The bacterial molybdopterin synthase sulfur carrier subunit poses a problem of mixed chemistry. At the site considered here, glycines leave parts of a helix almost bare, while hydrophobic and charged side chains lie close by. A binder must cover this uneven surface without burying polar groups that have no partner.

The target sequence is: MKIKLLGFGIVREIFGNQSIEIDVDEGLTVSGLRGVLETKYPKMMSLKSYMIALDEEYADENQEISNLHEIAVIPPVSGG

The binder is a nanobody, which starts as: QVQLVESGGGLVQPGGSLRLSCVASGFTYSSDTYEAMGWFRQAPGKEREGLSLIDSRGSVITSYSDSVKGRFTISRDNAKNTVYLQMNSLKPEDTAVYYCVALRVIPGRNIWYWGQGTQVTVSS

All structures and binding changes here are computational predictions, not experimental observations. Each variant makes one substitution in the baseline, the best design so far. CDR1, CDR2 and CDR3 are the binder's variable loops.

## T62L in CDR2

Q: The binder's T62 rests against target V36 and T39. What happens with the larger, more hydrophobic leucine?

A: T62L is predicted to be deleterious. No reliable pose emerges, so crowding against the helix is only a possible explanation.

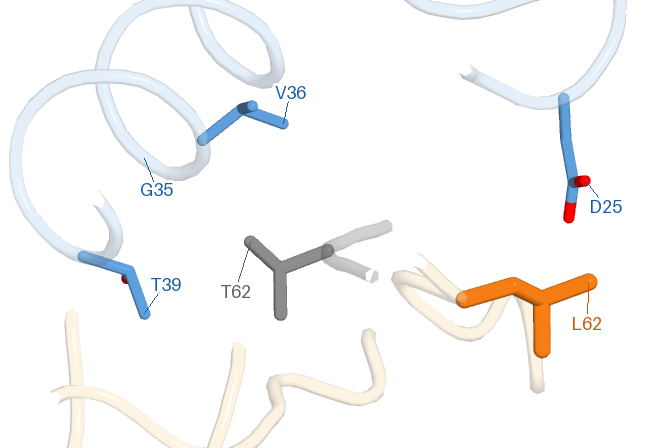
T62L laid onto the baseline pose near target D25, G35, V36 and T39, with the old side chain gray, the new one orange and target residues blue. The close-ups each come from a single predicted structure, whose polar contacts are dashed; the description keeps to bonds found in a majority of the models.

## P107R in CDR3

Q: The binder's P107 has no stable contact with the target. Does arginine change anything?

A: The prediction is beneficial, and P107R enters the baseline. R107 only grazes target E61, but the backbone of neighboring binder G108 gains a hydrogen bond to target R34. Removing proline's constraint may let the loop settle differently.

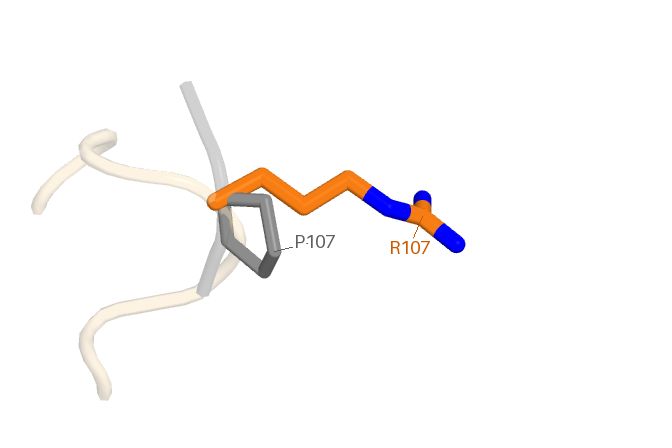
P107R, with no target residue near enough to draw.

## S59R in CDR2

Q: The binder's S59 also lacks a steady partner. How does arginine fare here?

A: S59R is predicted to be neutral and is not kept. R59 brushes target E26 and G27, probably too lightly to matter.

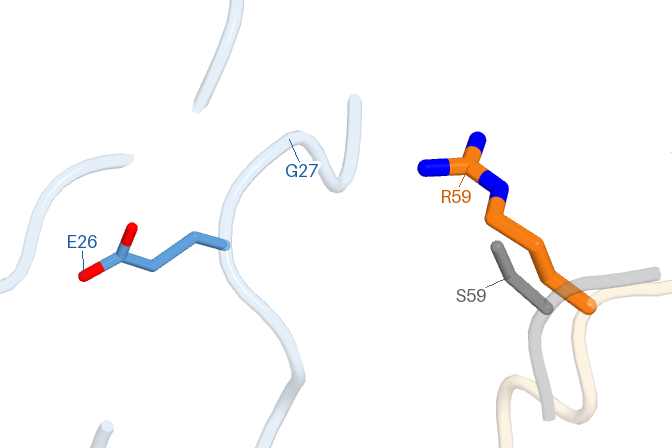
S59R beside target E26 and G27.

## Y34F in CDR1

Q: The binder's Y34 lies against target S31 and G32. What if it loses its hydroxyl to become phenylalanine?

A: Y34F is predicted to be strongly deleterious, and its pose is uncertain. The ring alone seems insufficient, although tyrosine's contacts do not show why the hydroxyl matters.

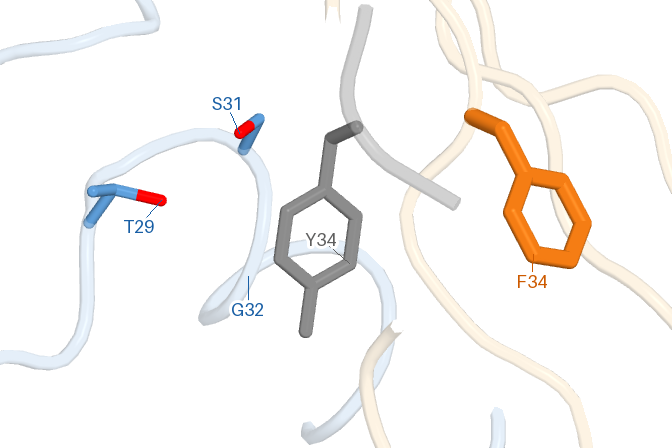
Y34F beside target T29, S31 and G32.

## Y34A in CDR1

Q: Alanine removes the whole ring that binder Y34 sets against target S31 and G32. What follows?

A: The predicted effect is strongly deleterious. There is no dependable pose, but a methyl group presumably cannot cover the same stretch of helix.

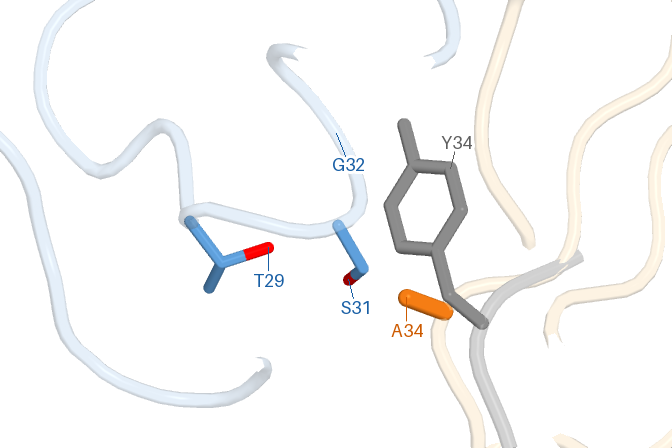
Y34A beside target T29, S31 and G32.

## R57H in CDR2

Q: The binder's R57 makes no lasting target contact. What does the shorter, mostly uncharged histidine do?

A: R57H is predicted to be neutral, leaving the baseline unchanged. H57 finds no partner either, suggesting that this side chain contributes little.

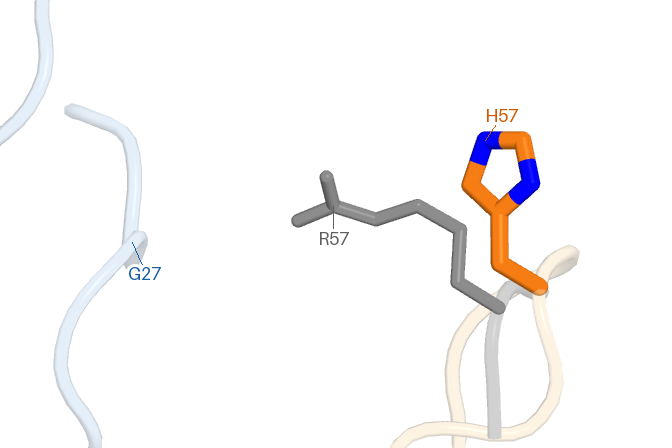
R57H beside target G27.

## Y34S in CDR1

Q: Serine offers a hydroxyl without a ring. How does it compare with binder Y34 against target S31 and G32?

A: It is predicted to be strongly deleterious, and the binder cannot be placed reliably. A hydroxyl so near the backbone probably cannot stand in for tyrosine's.

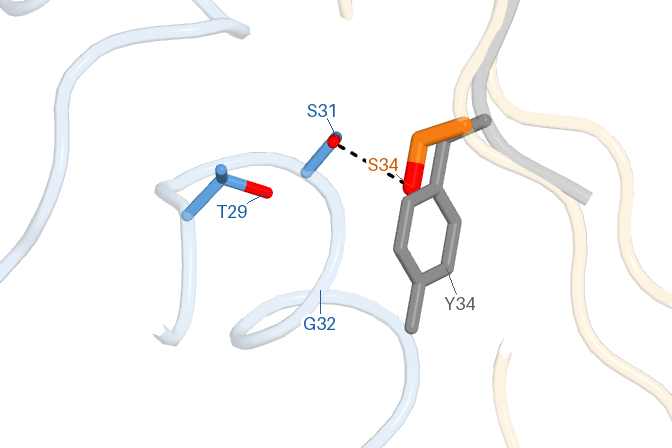
Y34S beside target T29, S31 and G32.

## W112A in CDR3

Q: The binder's W112 hydrogen-bonds to target E38 and presses against E38 and M45. What happens with alanine?

A: A strongly deleterious effect is predicted, with no trustworthy pose. The likely cause is losing both the indole's broad surface and its NH donor.

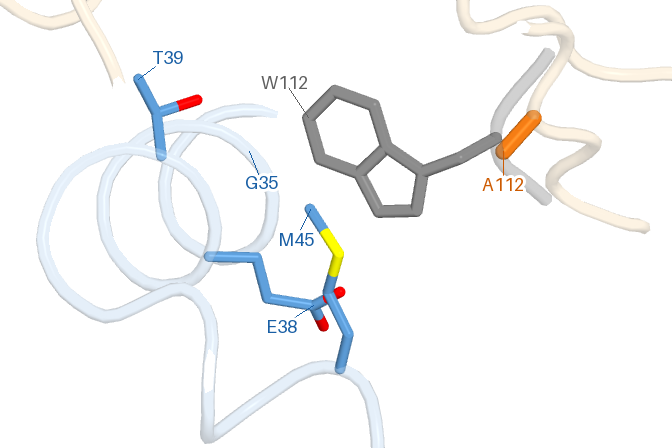
W112A laid onto the baseline pose near target G35, E38, T39 and M45.

## N110S in CDR3

Q: The binder's N110 touches target R34 and E38, hydrogen-bonding to E38 and the R34 backbone. What does shortening it to serine do?

A: N110S is predicted to be strongly beneficial and joins the baseline. S110 keeps only the bond to target E38, so the contacts alone do not explain the gain. Perhaps serine makes that bond with less strain.

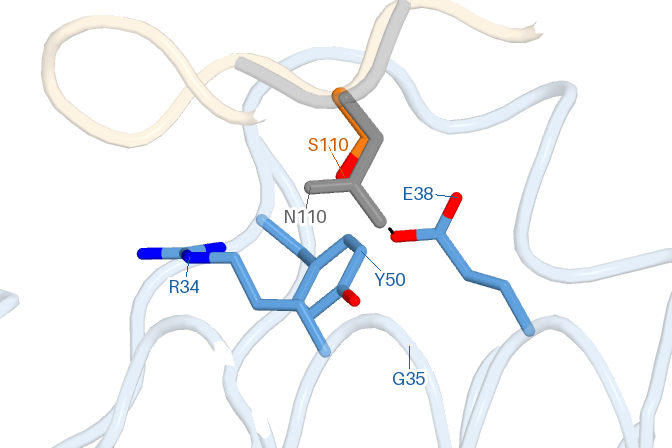
N110S among target R34, G35, E38 and Y50.

## V105G in CDR3

Q: The binder's V105 leans on target S31. What if glycine takes its place?

A: The prediction is strongly deleterious. That contact disappears, as does a hydrogen bond from binder S63 to the backbone of target D23. Lost packing and a looser loop may shift the wider interface.

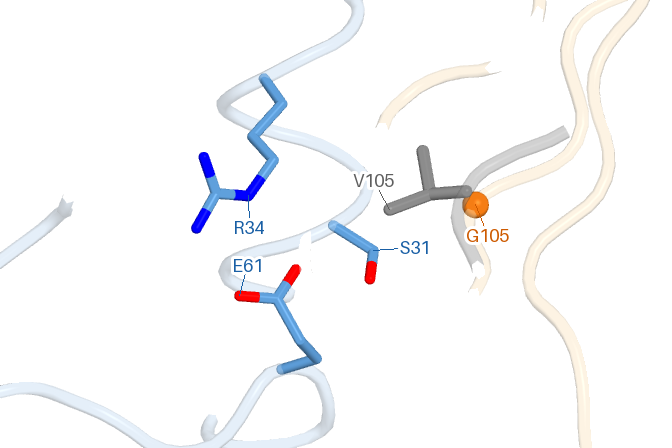
V105G near target S31, R34 and E61.

## R109E in CDR3

Q: The binder's R109 just reaches target K48. Does reversing its charge with glutamate matter?

A: R109E is predicted to be neutral and is not adopted. E109 likewise only skims the lysine, and water probably screens the attraction.

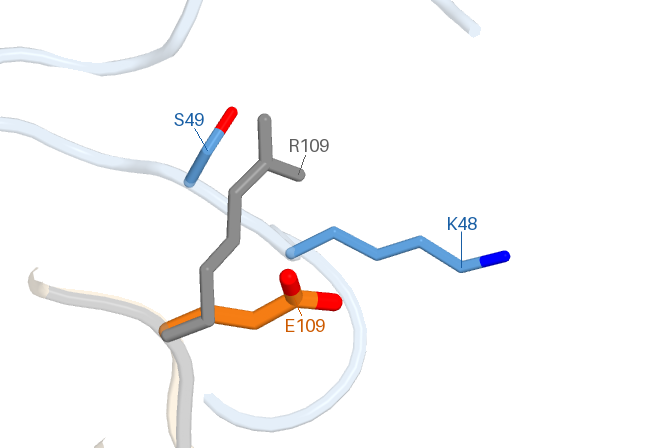
R109E beside target K48 and S49.

## Y34T in CDR1

Q: How does threonine, branched and polar, fare where binder Y34 meets target S31 and G32?

A: Y34T is predicted to be deleterious. T34 touches and hydrogen-bonds to target S31, but binder I61 loses contact with target G32 and V36. The new bond apparently cannot repay the lost packing.

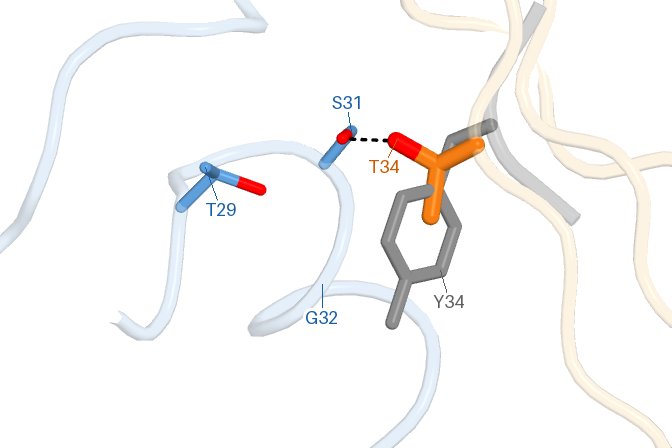
Y34T beside target T29, S31 and G32.

## Y34Q in CDR1

Q: Glutamine has a polar tip on a flexible chain. What happens when it replaces binder Y34 over target S31 and G32?

A: The substitution is predicted to be strongly deleterious. Q34 still meets target S31, but neither it nor binder I61 covers target G32. Reach and polarity seem not to replace tyrosine's shape.

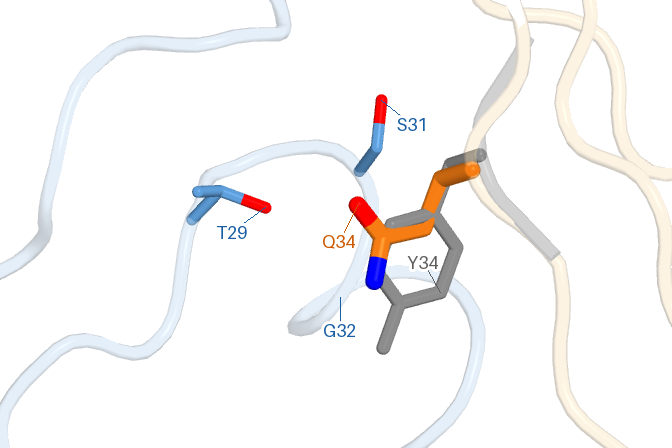
Y34Q beside target T29, S31 and G32.

## S110D in CDR3

Q: The binder's S110 hydrogen-bonds to target E38. What does aspartate do here?

A: S110D is predicted to be strongly deleterious and yields no clear pose. Aspartate normally cannot donate that bond, and its negative charge probably repels the glutamate.

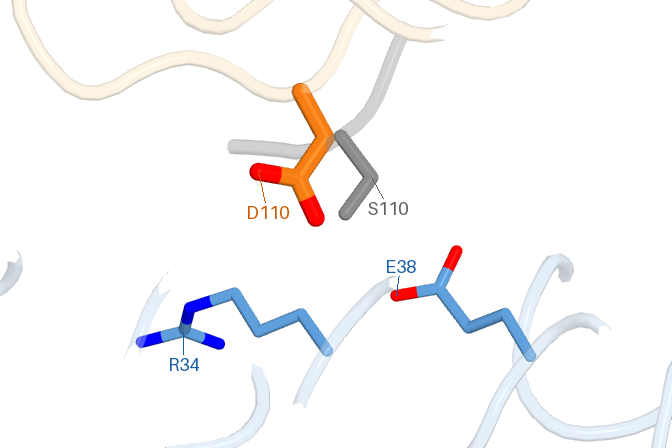
S110D laid onto the baseline pose near target R34 and E38.

## S110H in CDR3

Q: What if binder S110, bonded to target E38, becomes the bulkier histidine?

A: The predicted effect is neutral, so serine stays. H110 keeps that bond, touches target E38, M45, K48 and Y50, and hydrogen-bonds to the target backbone at M45 and L47. However, binder G108 loses its bond to target R34, which may help offset the gains.

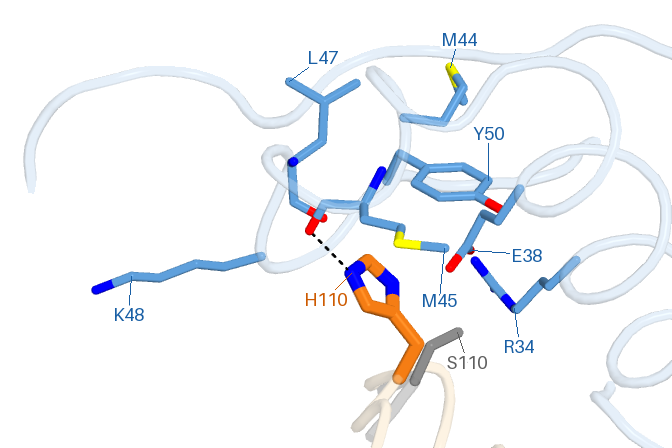
S110H among target R34, E38, M44, M45, L47, K48 and Y50.

## Y34L in CDR1

Q: Leucine is hydrophobic but not aromatic. How does it fare in place of binder Y34 against target S31 and G32?

A: A deleterious effect is predicted. L34 makes no stable contact, while binder E35 now touches target S31 and hydrogen-bonds to it and the G32 backbone. This rearrangement seems to compensate only partly.

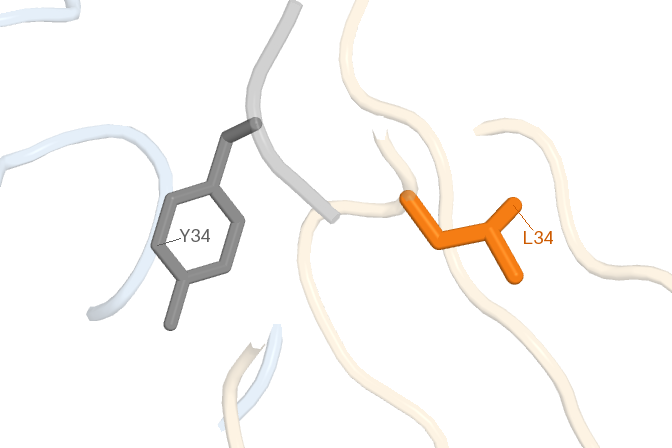
Y34L, with the baseline binder laid onto the new pose and no target residue near enough to draw.

## I61M in CDR2

Q: The binder's I61 nestles against target L28, G32 and V36. What does unbranched methionine do?

A: I61M is predicted to be deleterious. M61 keeps those partners, but binder T62 loses target V36 and T39, and binder S63 trades its bond to target D23 for contact with T39 and K40. Isoleucine may hold its neighbors in position.

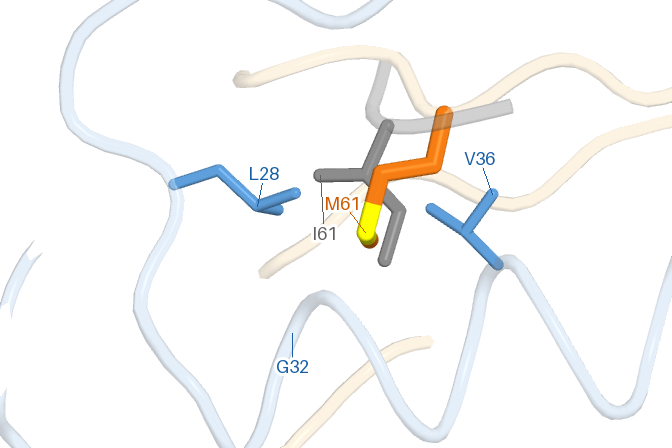
I61M against target L28, G32 and V36.

## S110R in CDR3

Q: What happens when binder S110, a hydrogen-bond partner of target E38, becomes the long, positive arginine?

A: S110R is predicted to be beneficial and is carried forward. R110 forms a salt bridge with target E38, lies against R34, E38 and Y50, and hydrogen-bonds to the target backbone at M44, L47 and K48. Binder G108 again loses its bond, so charge pairing may be what separates arginine from histidine.

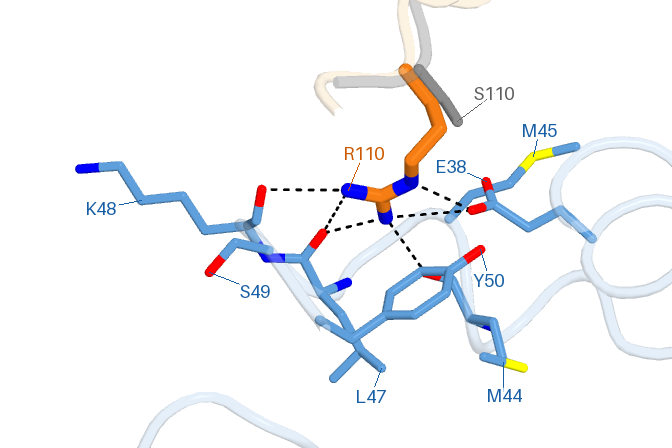
S110R among target E38, M44, M45, L47, K48, S49 and Y50.

## W112E in CDR3

Q: The binder's W112 covers target M45 and hydrogen-bonds to E38. How does glutamate compare?

A: It is predicted to be strongly deleterious, leaving the pose unresolved. As with alanine, losing the indole is the likely cause, and repulsion from target E38 may contribute.

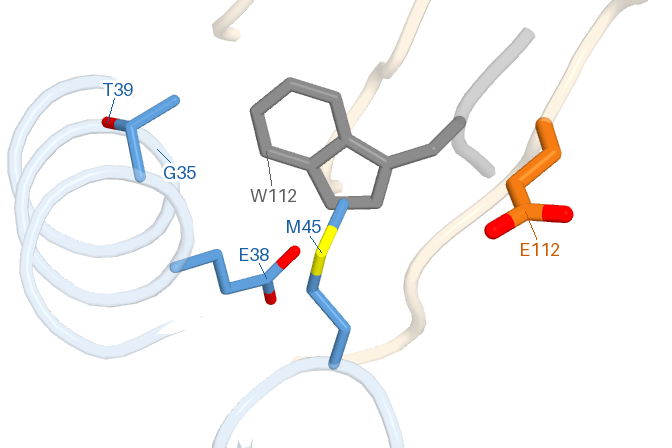
W112E laid onto the baseline pose near target G35, E38, T39 and M45.

## What this target wants

The best design is P107R/N110R, with position 110 reached by way of serine. It is predicted to bind far better than the start, with a confidently modelled interface.

Its sequence is: QVQLVESGGGLVQPGGSLRLSCVASGFTYSSDTYEAMGWFRQAPGKEREGLSLIDSRGSVITSYSDSVKGRFTISRDNAKNTVYLQMNSLKPEDTAVYYCVALRVIRGRRIWYWGQGTQVTVSS

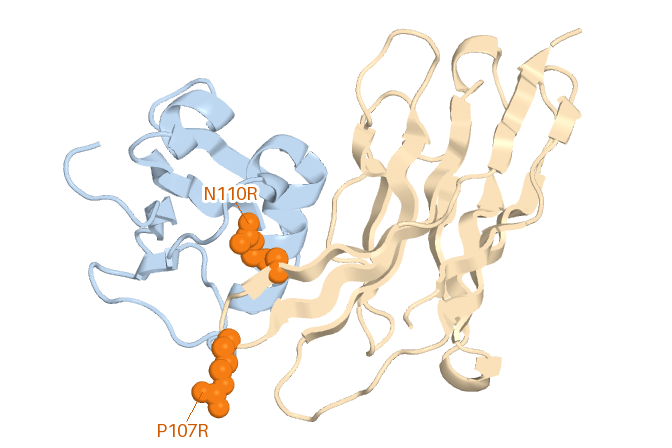
The final complex, with the target pale blue, the binder pale orange and the P107R/N110R side chains as orange spheres.

The predictions favor hydrogen-bond donors around target E38. At binder position 110, arginine does best, pairing with that charge and reaching the target backbone, while serine and histidine come next. At binder 112, they favor tryptophan, which also covers target M45. Acidic side chains are strongly disfavored at both positions.

Along the helix, the predictions favor keeping binder Y34, I61, T62 and V105: an aromatic ring with its hydroxyl, and compact branched side chains. Even similar replacements, such as Y34F or I61M, are best avoided. Binder F40, L53 and W114 add hydrophobic contacts, though no variant tests them.

At the margins, the predictions favor arginine over proline at binder 107, possibly through loop shape, and are indifferent to the charge changes tried at binder 57, 59 and 109.